The target was a TlpA family protein disulfide reductase from Flavobacteriaceae.

Target sequence: MIRFKKLLVYFFCPFLFIACKNGAGANAASVESSYKNLRTVDFKNLQPLLSKEDGQIYVVNFWATWCRPCVEELPYFEKLHEEERAQVTLVSLDLPKLKETHLVPFLDKRQILAPVLLLDDPNTNAWIPQVDKSWSGAIPATLIYKDNERVFYEKPFKTYEDLLNAVQKLKD

Starting minibinder sequence: MKEEAKKELEFAFEDFQDILQKAYRVVMSSDGNSEESLRKIRREYELLKQAKQNFVEKYEEYLEALEQ

Predicted complex (target, then binder):
Amino acid sequence: MIRFKKLLVYFFCPFLFIACKNGAGANAASVESSYKNLRTVDFKNLQPLLSKEDGQIYVVNFWATWCRPCVEELPYFEKLHEEERAQVTLVSLDLPKLKETHLVPFLDKRQILAPVLLLDDPNTNAWIPQVDKSWSGAIPATLIYKDNERVFYEKPFKTYEDLLNAVQKLKD
Amino acid sequence: MKEEAKKELEFAFEDFQDILQKAYRVVMSSDGNSEESLRKIRREYELLKQAKQNFVEKYEEYLEALEQ
């Protein structure tokens, strides 16, 4: 006699497991991992990032949370990073004392995954020309380079396509 | 919310205050007679405009939050 058709009762385990499984894949803690290691650097420690000679394309963007056109273009740099089209670094010029109270939460809220550095170097007259001789120091500003080929942009990119086109000029 | 908007205004004020002080120091320490001196003055002016605009925007957002 097939009494063990009632053993199918134990497949209620599958139904139980469905409910448990829904929570396992989504940990809220993952949102905080990318910016826990946000470094504060002076220009001496930033400089090696501006002159790598490994055949890769580097995109170094200077920005701040108080710079509206900088903030508006951040999604374009994030997309460039996510699609692995260049080595992106976002260099913040925000006040160091506001790093933990404003900059970190700002990045968290926008889910920025591209590498971010906080540049703390008050000697702006010395380091700004070392990034590019033509740079006034206004932001947004973006250095795009590959080995010894470089282009400097002292303007926002209005679209992702504009940014991508600038990167693609150096792939040749 | 009012509390969040007020906090954003406080951050914007700190940024504006810092940049204003830097711009003032550059103007008072430079004579504007060289291309380098002019470049420093112009740089601080451009940054000051952006920080001011951000402060005004946060002030308006806080005012809007108070009026709702």

All structures and outcomes below were computed rather than measured, by predicting each complex and assessing its interface.

The first variant, D18L+Q50I, was more likely to bind than the starting design, by the model. On binder helix 1, D18 had rested against target L95, and leucine reached both L95 and L98. On helix 2, Q50 had touched target W66 and hydrogen-bonded to the backbone of I139. Isoleucine gave up that bond but lay against target W66, C67, A138 and I139. Both mutations plausibly suited these largely nonpolar loops, although the binder also shifted its pose and neither was tested alone. This variant became the template, the design on which further mutations were made.

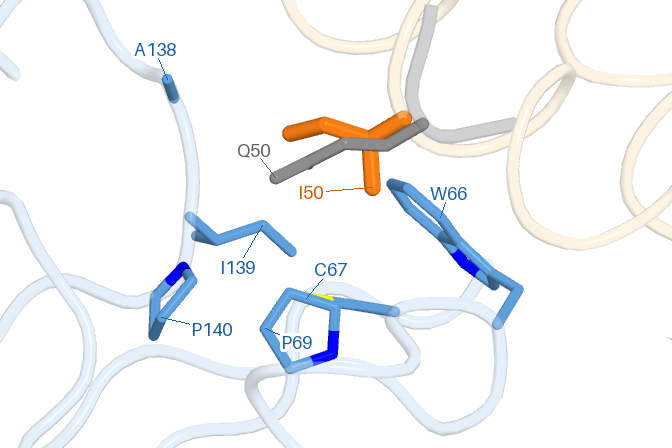
Binder Q50I near target W66, C67, A138 and I139, with the old side chain gray, the new one orange and target residues blue. Only one of the repeated predictions is pictured each time, with dashes for its possible hydrogen bonds; some don't hold up in repeat predictions, and the text doesn't count them.

Adding D15V+R43Q raised the predicted likelihood of binding. Binder D15, on helix 1, had sat against target W66 with its negative charge close to target D94. Valine kept the tryptophan contact and presumably relieved the repulsion. On helix 2, glutamine preserved the contacts of R43 with target T124 and I128, and it hydrogen-bonded to T124 and the backbone of N125, where arginine had bonded to N125 alone. Binder R39 also gained a hydrogen bond to target N125. The credit could not be divided, and both mutations entered the template.

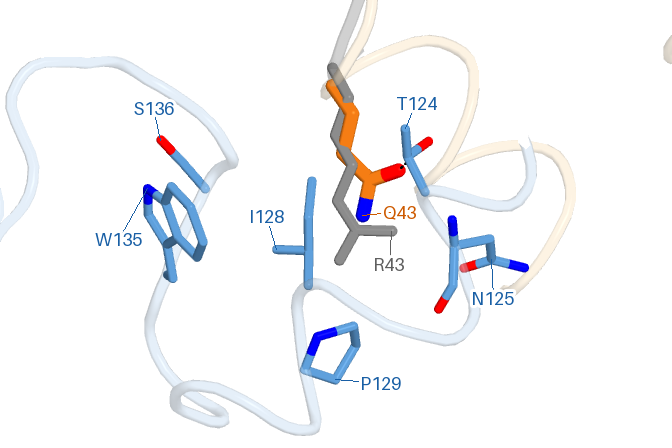
Binder R43Q with target T124, N125, I128 and their neighbors.

With V15I+I19G, the model found binding far less likely than for the template. The larger I15 kept target W66 and extended to L95 and L98, but G19, one turn along helix 1, lost the hold that I19 had on target W66 and L95. Glycine has no side chain to cover a hydrophobic surface and tends to destabilize helices, so it was the likelier culprit, though the pair did not prove this. Neither mutation was kept.

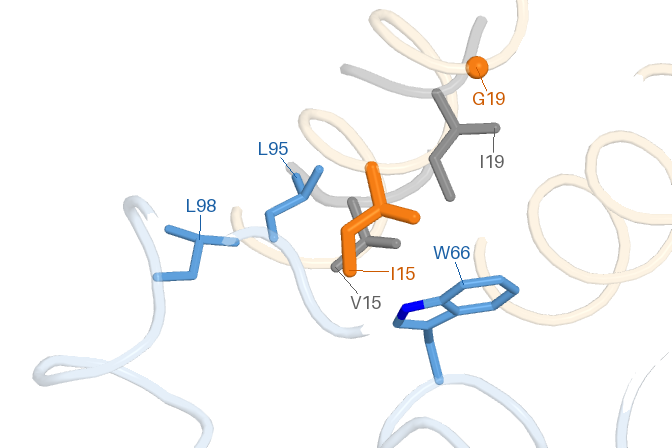
Binder V15I+I19G beside target W66, L95 and L98.

Q43L+N54F, both on helix 2, made the design far less likely to bind in the prediction. Leucine touched target T124, I128 and G137 but could not reproduce the hydrogen bonds of Q43, and binder E36 and R39 lost their bonds to target N125 as well. Phenylalanine at 54 met target W66, as asparagine had, and found no new partner. Loss of the polar network around N125 may have contributed, as may the bulk of the new ring. The template stood.

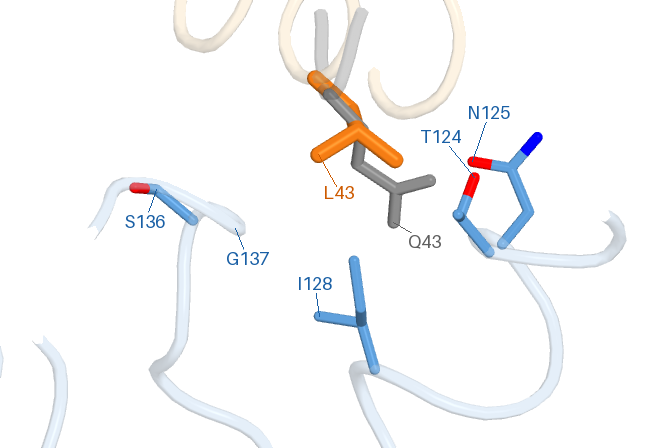
Binder Q43L among target T124, N125, I128, S136 and G137.

The single mutation L47F lowered the modelled chance of binding. On helix 2, L47 had leaned on target W66. Phenylalanine retained that contact and added target L93, while binder E36 gained a hydrogen bond to target N125. These contacts did not explain the decline, a reminder that touching more of the target need not improve a design. Leucine stayed.

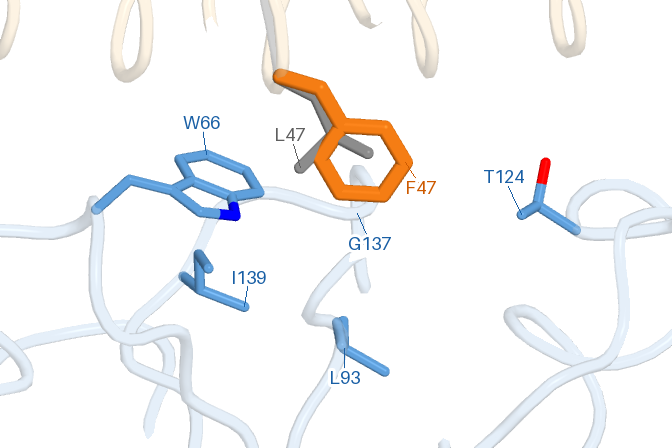
Binder L47F with target W66, L93, T124, G137 and I139.

E44Q left the predicted likelihood of binding about where it was. Neither glutamate nor glutamine at this helix 2 position made a stable contact with the target in this comparison, so removing the charge probably had little to act on. A hydrogen bond from the backbone of binder E36 to target N125 disappeared without evident cost. The mutation was not adopted.

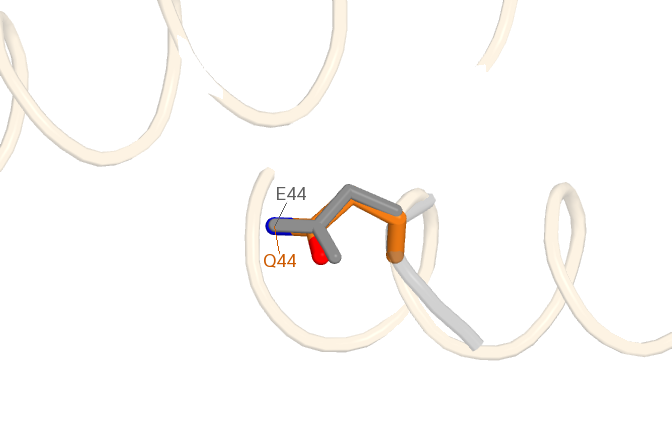
Binder E44Q, with no target residue close enough to be drawn.

The L18E variant was, by the model, more likely to bind than the template. On helix 1, L18 had lain against target L95, K97 and L98. Glutamate let go of L98, kept the other two and formed a salt bridge with K97. Being one carbon longer than the original aspartate, it could plausibly rest its nonpolar stem on L95 while carrying its charge to the lysine. Nearby, binder F11 gained contacts with target L98 and T101, and binder V15 with target L95, although binder Q43 parted from target T124. Because L18E came alone, the gain could be assigned to it, and it joined D15V, R43Q and Q50I in the template.

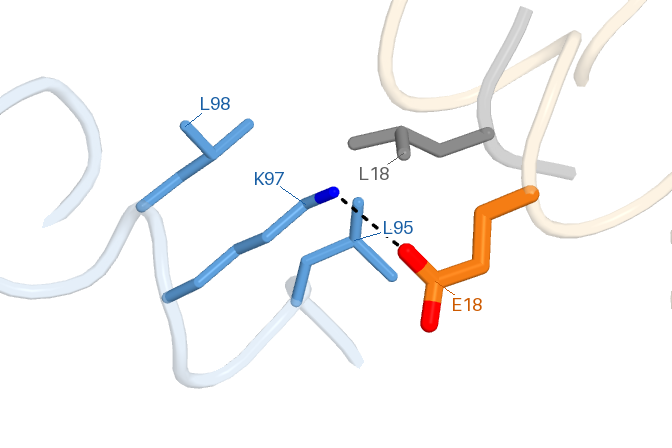
Binder L18E alongside target L95, K97 and L98.

For V15I+E57P, binding was computed to be less likely. I15 again reached target L98 in addition to W66 and L95. On helix 2, proline abolished the contact and salt bridge between E57 and target R68, and the salt bridge from binder E4 to target K109 also vanished. Proline lacks the backbone NH that a helix uses for hydrogen bonding, so distortion and lost charge pairing were both reasonable explanations. Still, V15I had now appeared in two poorer variants and could not be cleared. Both mutations were dropped.

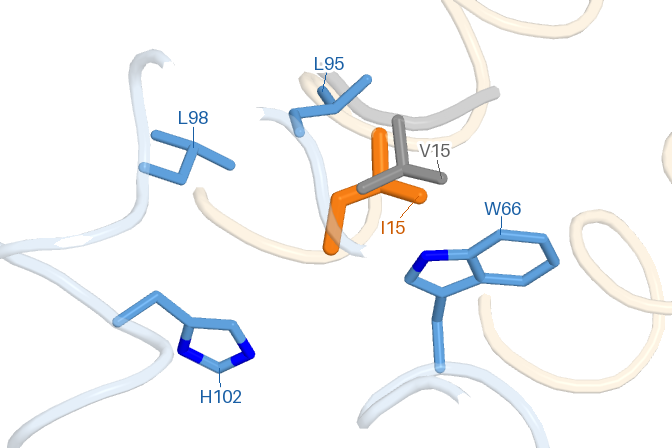
Binder V15I near target W66, L95, L98 and H102.

E36A made no appreciable difference to how likely the model considered binding. E36, on helix 2, had no lasting contact in this template, whereas A36 made a backbone hydrogen bond to target N125. Binder Q43 recovered its bonds to target T124 and N125, but binder K22 lost its bond to T124 and binder V15 left target L95. The gains and losses appeared to cancel, and the template was unchanged.

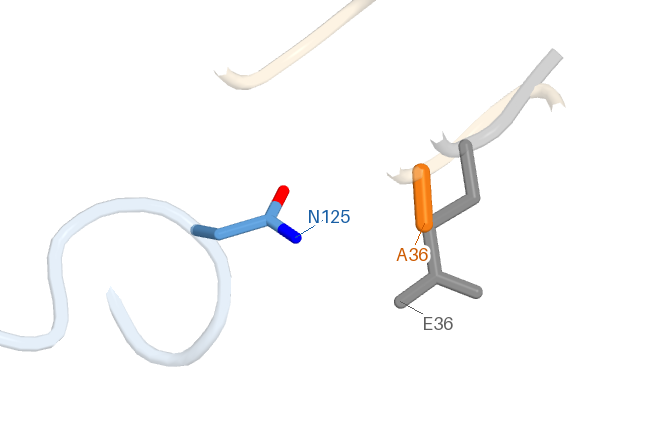
Binder E36A next to target N125.

After F11V, the design was about as likely to bind as before, according to the model. The ring of F11 on helix 1 had spanned target L98, T101 and H102, while the smaller valine reached only H102. This suggested that the ring's additional contacts contributed little. With nothing gained, F11 remained.

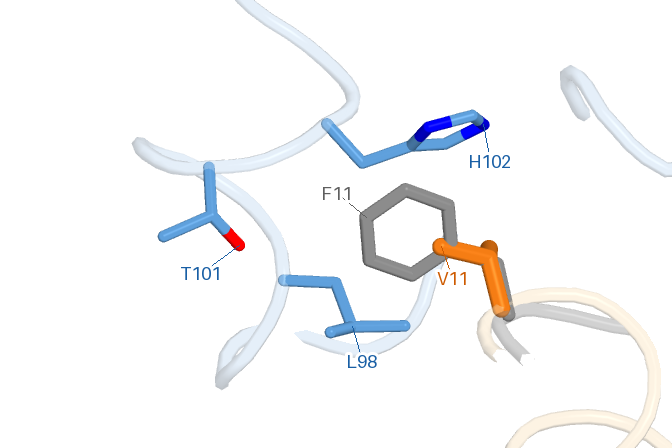
Binder F11V facing target L98, T101 and H102.

K2E+L47F came out level with the template in predicted likelihood of binding. Position 2, at the start of helix 1, held no stable contact with either charge. L47 now only grazed target W66, G137 and I139, and phenylalanine settled instead against target L93, T124 and I128. L47F had been unfavorable earlier, so its effect may have depended on E18 in the newer template or on the accompanying K2E. In neither setting did the larger ring yield a better design, and the pair was set aside.

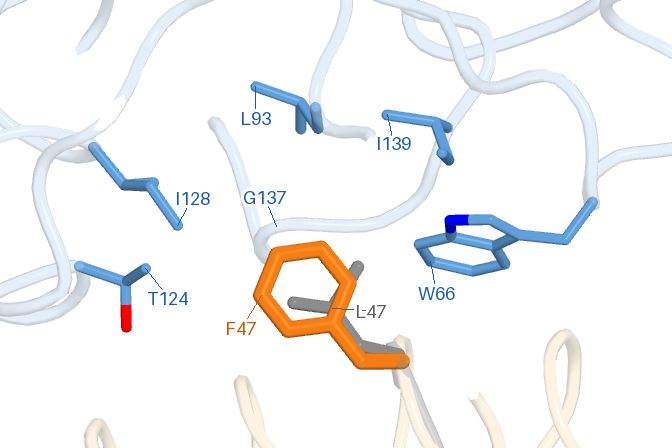
Binder L47F with target W66, L93, T124, I128 and nearby residues.

The model judged Q43E neither more nor less likely to bind. In this template, Q43 on helix 2 touched target N125 and I128 without its earlier hydrogen bonds. Glutamate kept only I128, and farther along the helix binder K58 came near the like-charged target R68. Position 43 thus seemed to tolerate a polar side chain of this size, charged or not. Glutamine was retained.

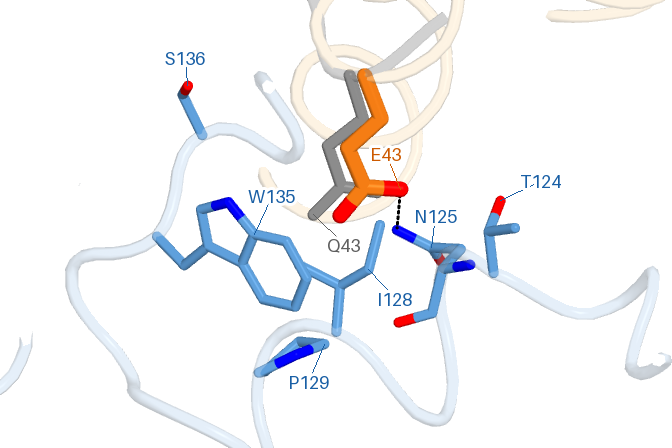
Binder Q43E near target T124, N125, I128 and P129.

R39K had essentially no effect on the computed chance of binding. On helix 2, arginine had hydrogen-bonded to the backbone of target N125 and rested on P129, whereas lysine merely brushed target K133. The positive charge survived and the specific contacts did not, which implied that those contacts were dispensable here. The template kept R39.

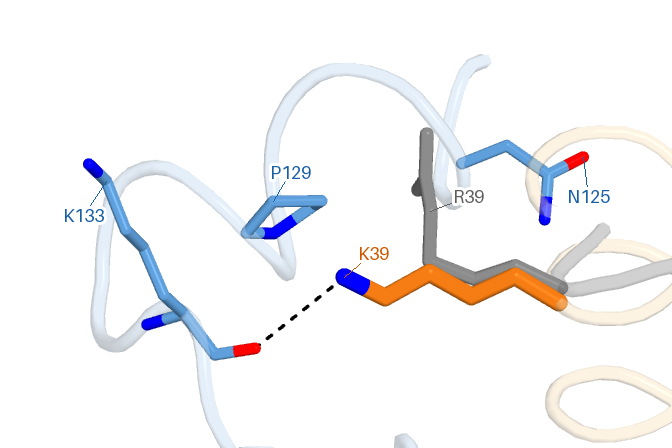
Binder R39K with target N125, P129 and K133.

E8T+E14F, both on helix 1, gave a design that the model rated far less likely to bind. The short threonine lost the hydrogen bond from E8 to target H102. E14 had only skimmed target L95, K97 and L98, and phenylalanine pressed against K97 and L98. Meanwhile binder F11, V15 and K22 lost their links to target T101, L95 and T124, respectively. The ring may have displaced the helix while removing a negative charge near K97, but the lost bond to H102 could also have mattered. Neither mutation went forward.

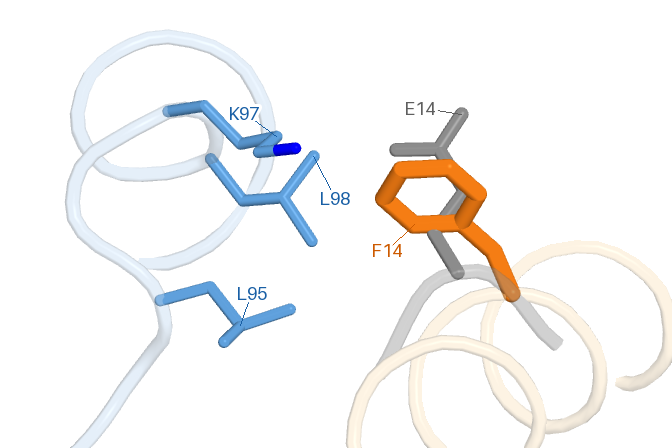
Binder E14F beside target L95, K97 and L98.

With F11I+K40E, the modelled likelihood of binding held steady. Isoleucine at 11, like valine before it, kept target H102 and gave up L98 and T101, supporting the view that an aromatic ring was unnecessary there. On helix 2, residue 40 touched target N125 as either lysine or glutamate, and this uncharged partner was apparently indifferent to the reversal. The template stayed as it was.

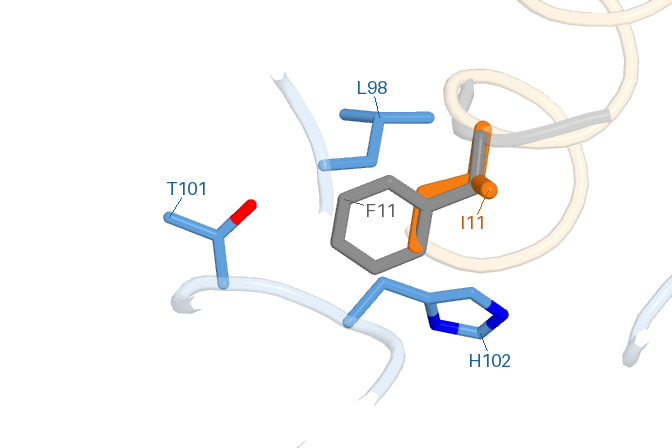
Binder F11I near target L98, T101 and H102.

I19L+E36A was predicted to be about as likely to bind as the template. Leucine at 19 on helix 1 maintained the contact with target W66, which glycine had failed to do, suggesting that hydrophobic bulk mattered more than its exact branching. A36 repeated its earlier pattern: its backbone bonded to target N125 and binder Q43 regained hydrogen bonds, while binder K22 lost its bonds to target T124 and, this time, the backbone of P122. The pair was not carried forward.

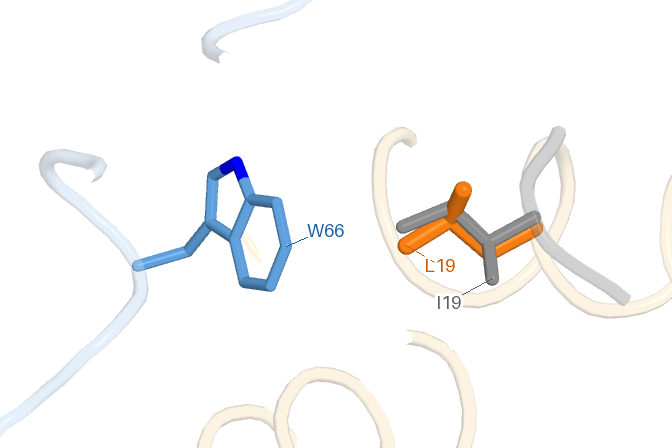
Binder I19L against target W66.

The best design overall was therefore the template established by L18E, which carried D15V+D18E+R43Q+Q50I relative to the start. By the model it was far more likely to bind than the starting design, and its interface was predicted with confidence.

Final sequence: MKEEAKKELEFAFEVFQEILQKAYRVVMSSDGNSEESLRKIRQEYELLKIAKQNFVEKYEEYLEALEQ

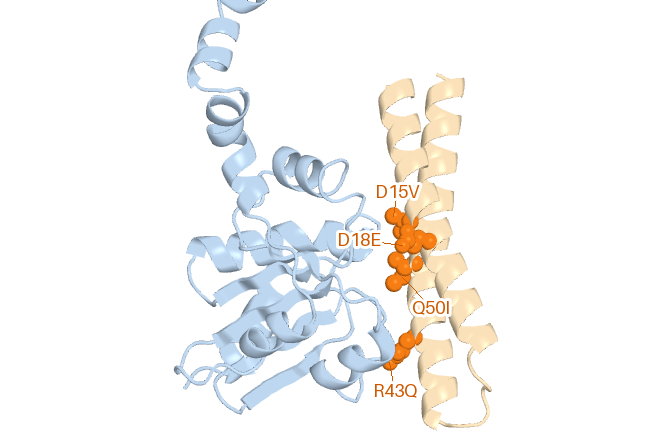
The whole final complex, with the target pale blue, the binder pale orange and the side chains that differ from the start as orange spheres.

Taken together, the predictions favored a binder that surrounded target W66 with moderately sized aliphatic side chains from both helices: valine at 15, isoleucine or leucine at 19, and isoleucine at 50, which also reached target C67 and I139. Binder A51 and N54 completed this patch. Around it, the favored design paired acidic residues with the target's basic ones, most clearly binder E18 with K97, and also E57 with R68 and E4 with K109, while binder E8 hydrogen-bonded to target H102. Near target N125 and I128, glutamine or glutamate served at binder position 43. Positions 11, 36, 39 and 40 accepted the substitutions tried.

The predictions gave no reason to enlarge binder L47 to phenylalanine. On the weaker evidence of paired mutations, they also argued against an acid at 15 beside target D94, glycine at 19, proline at 57, threonine at 8, and large hydrophobic replacements for the polar residues at 14, 43 and 54.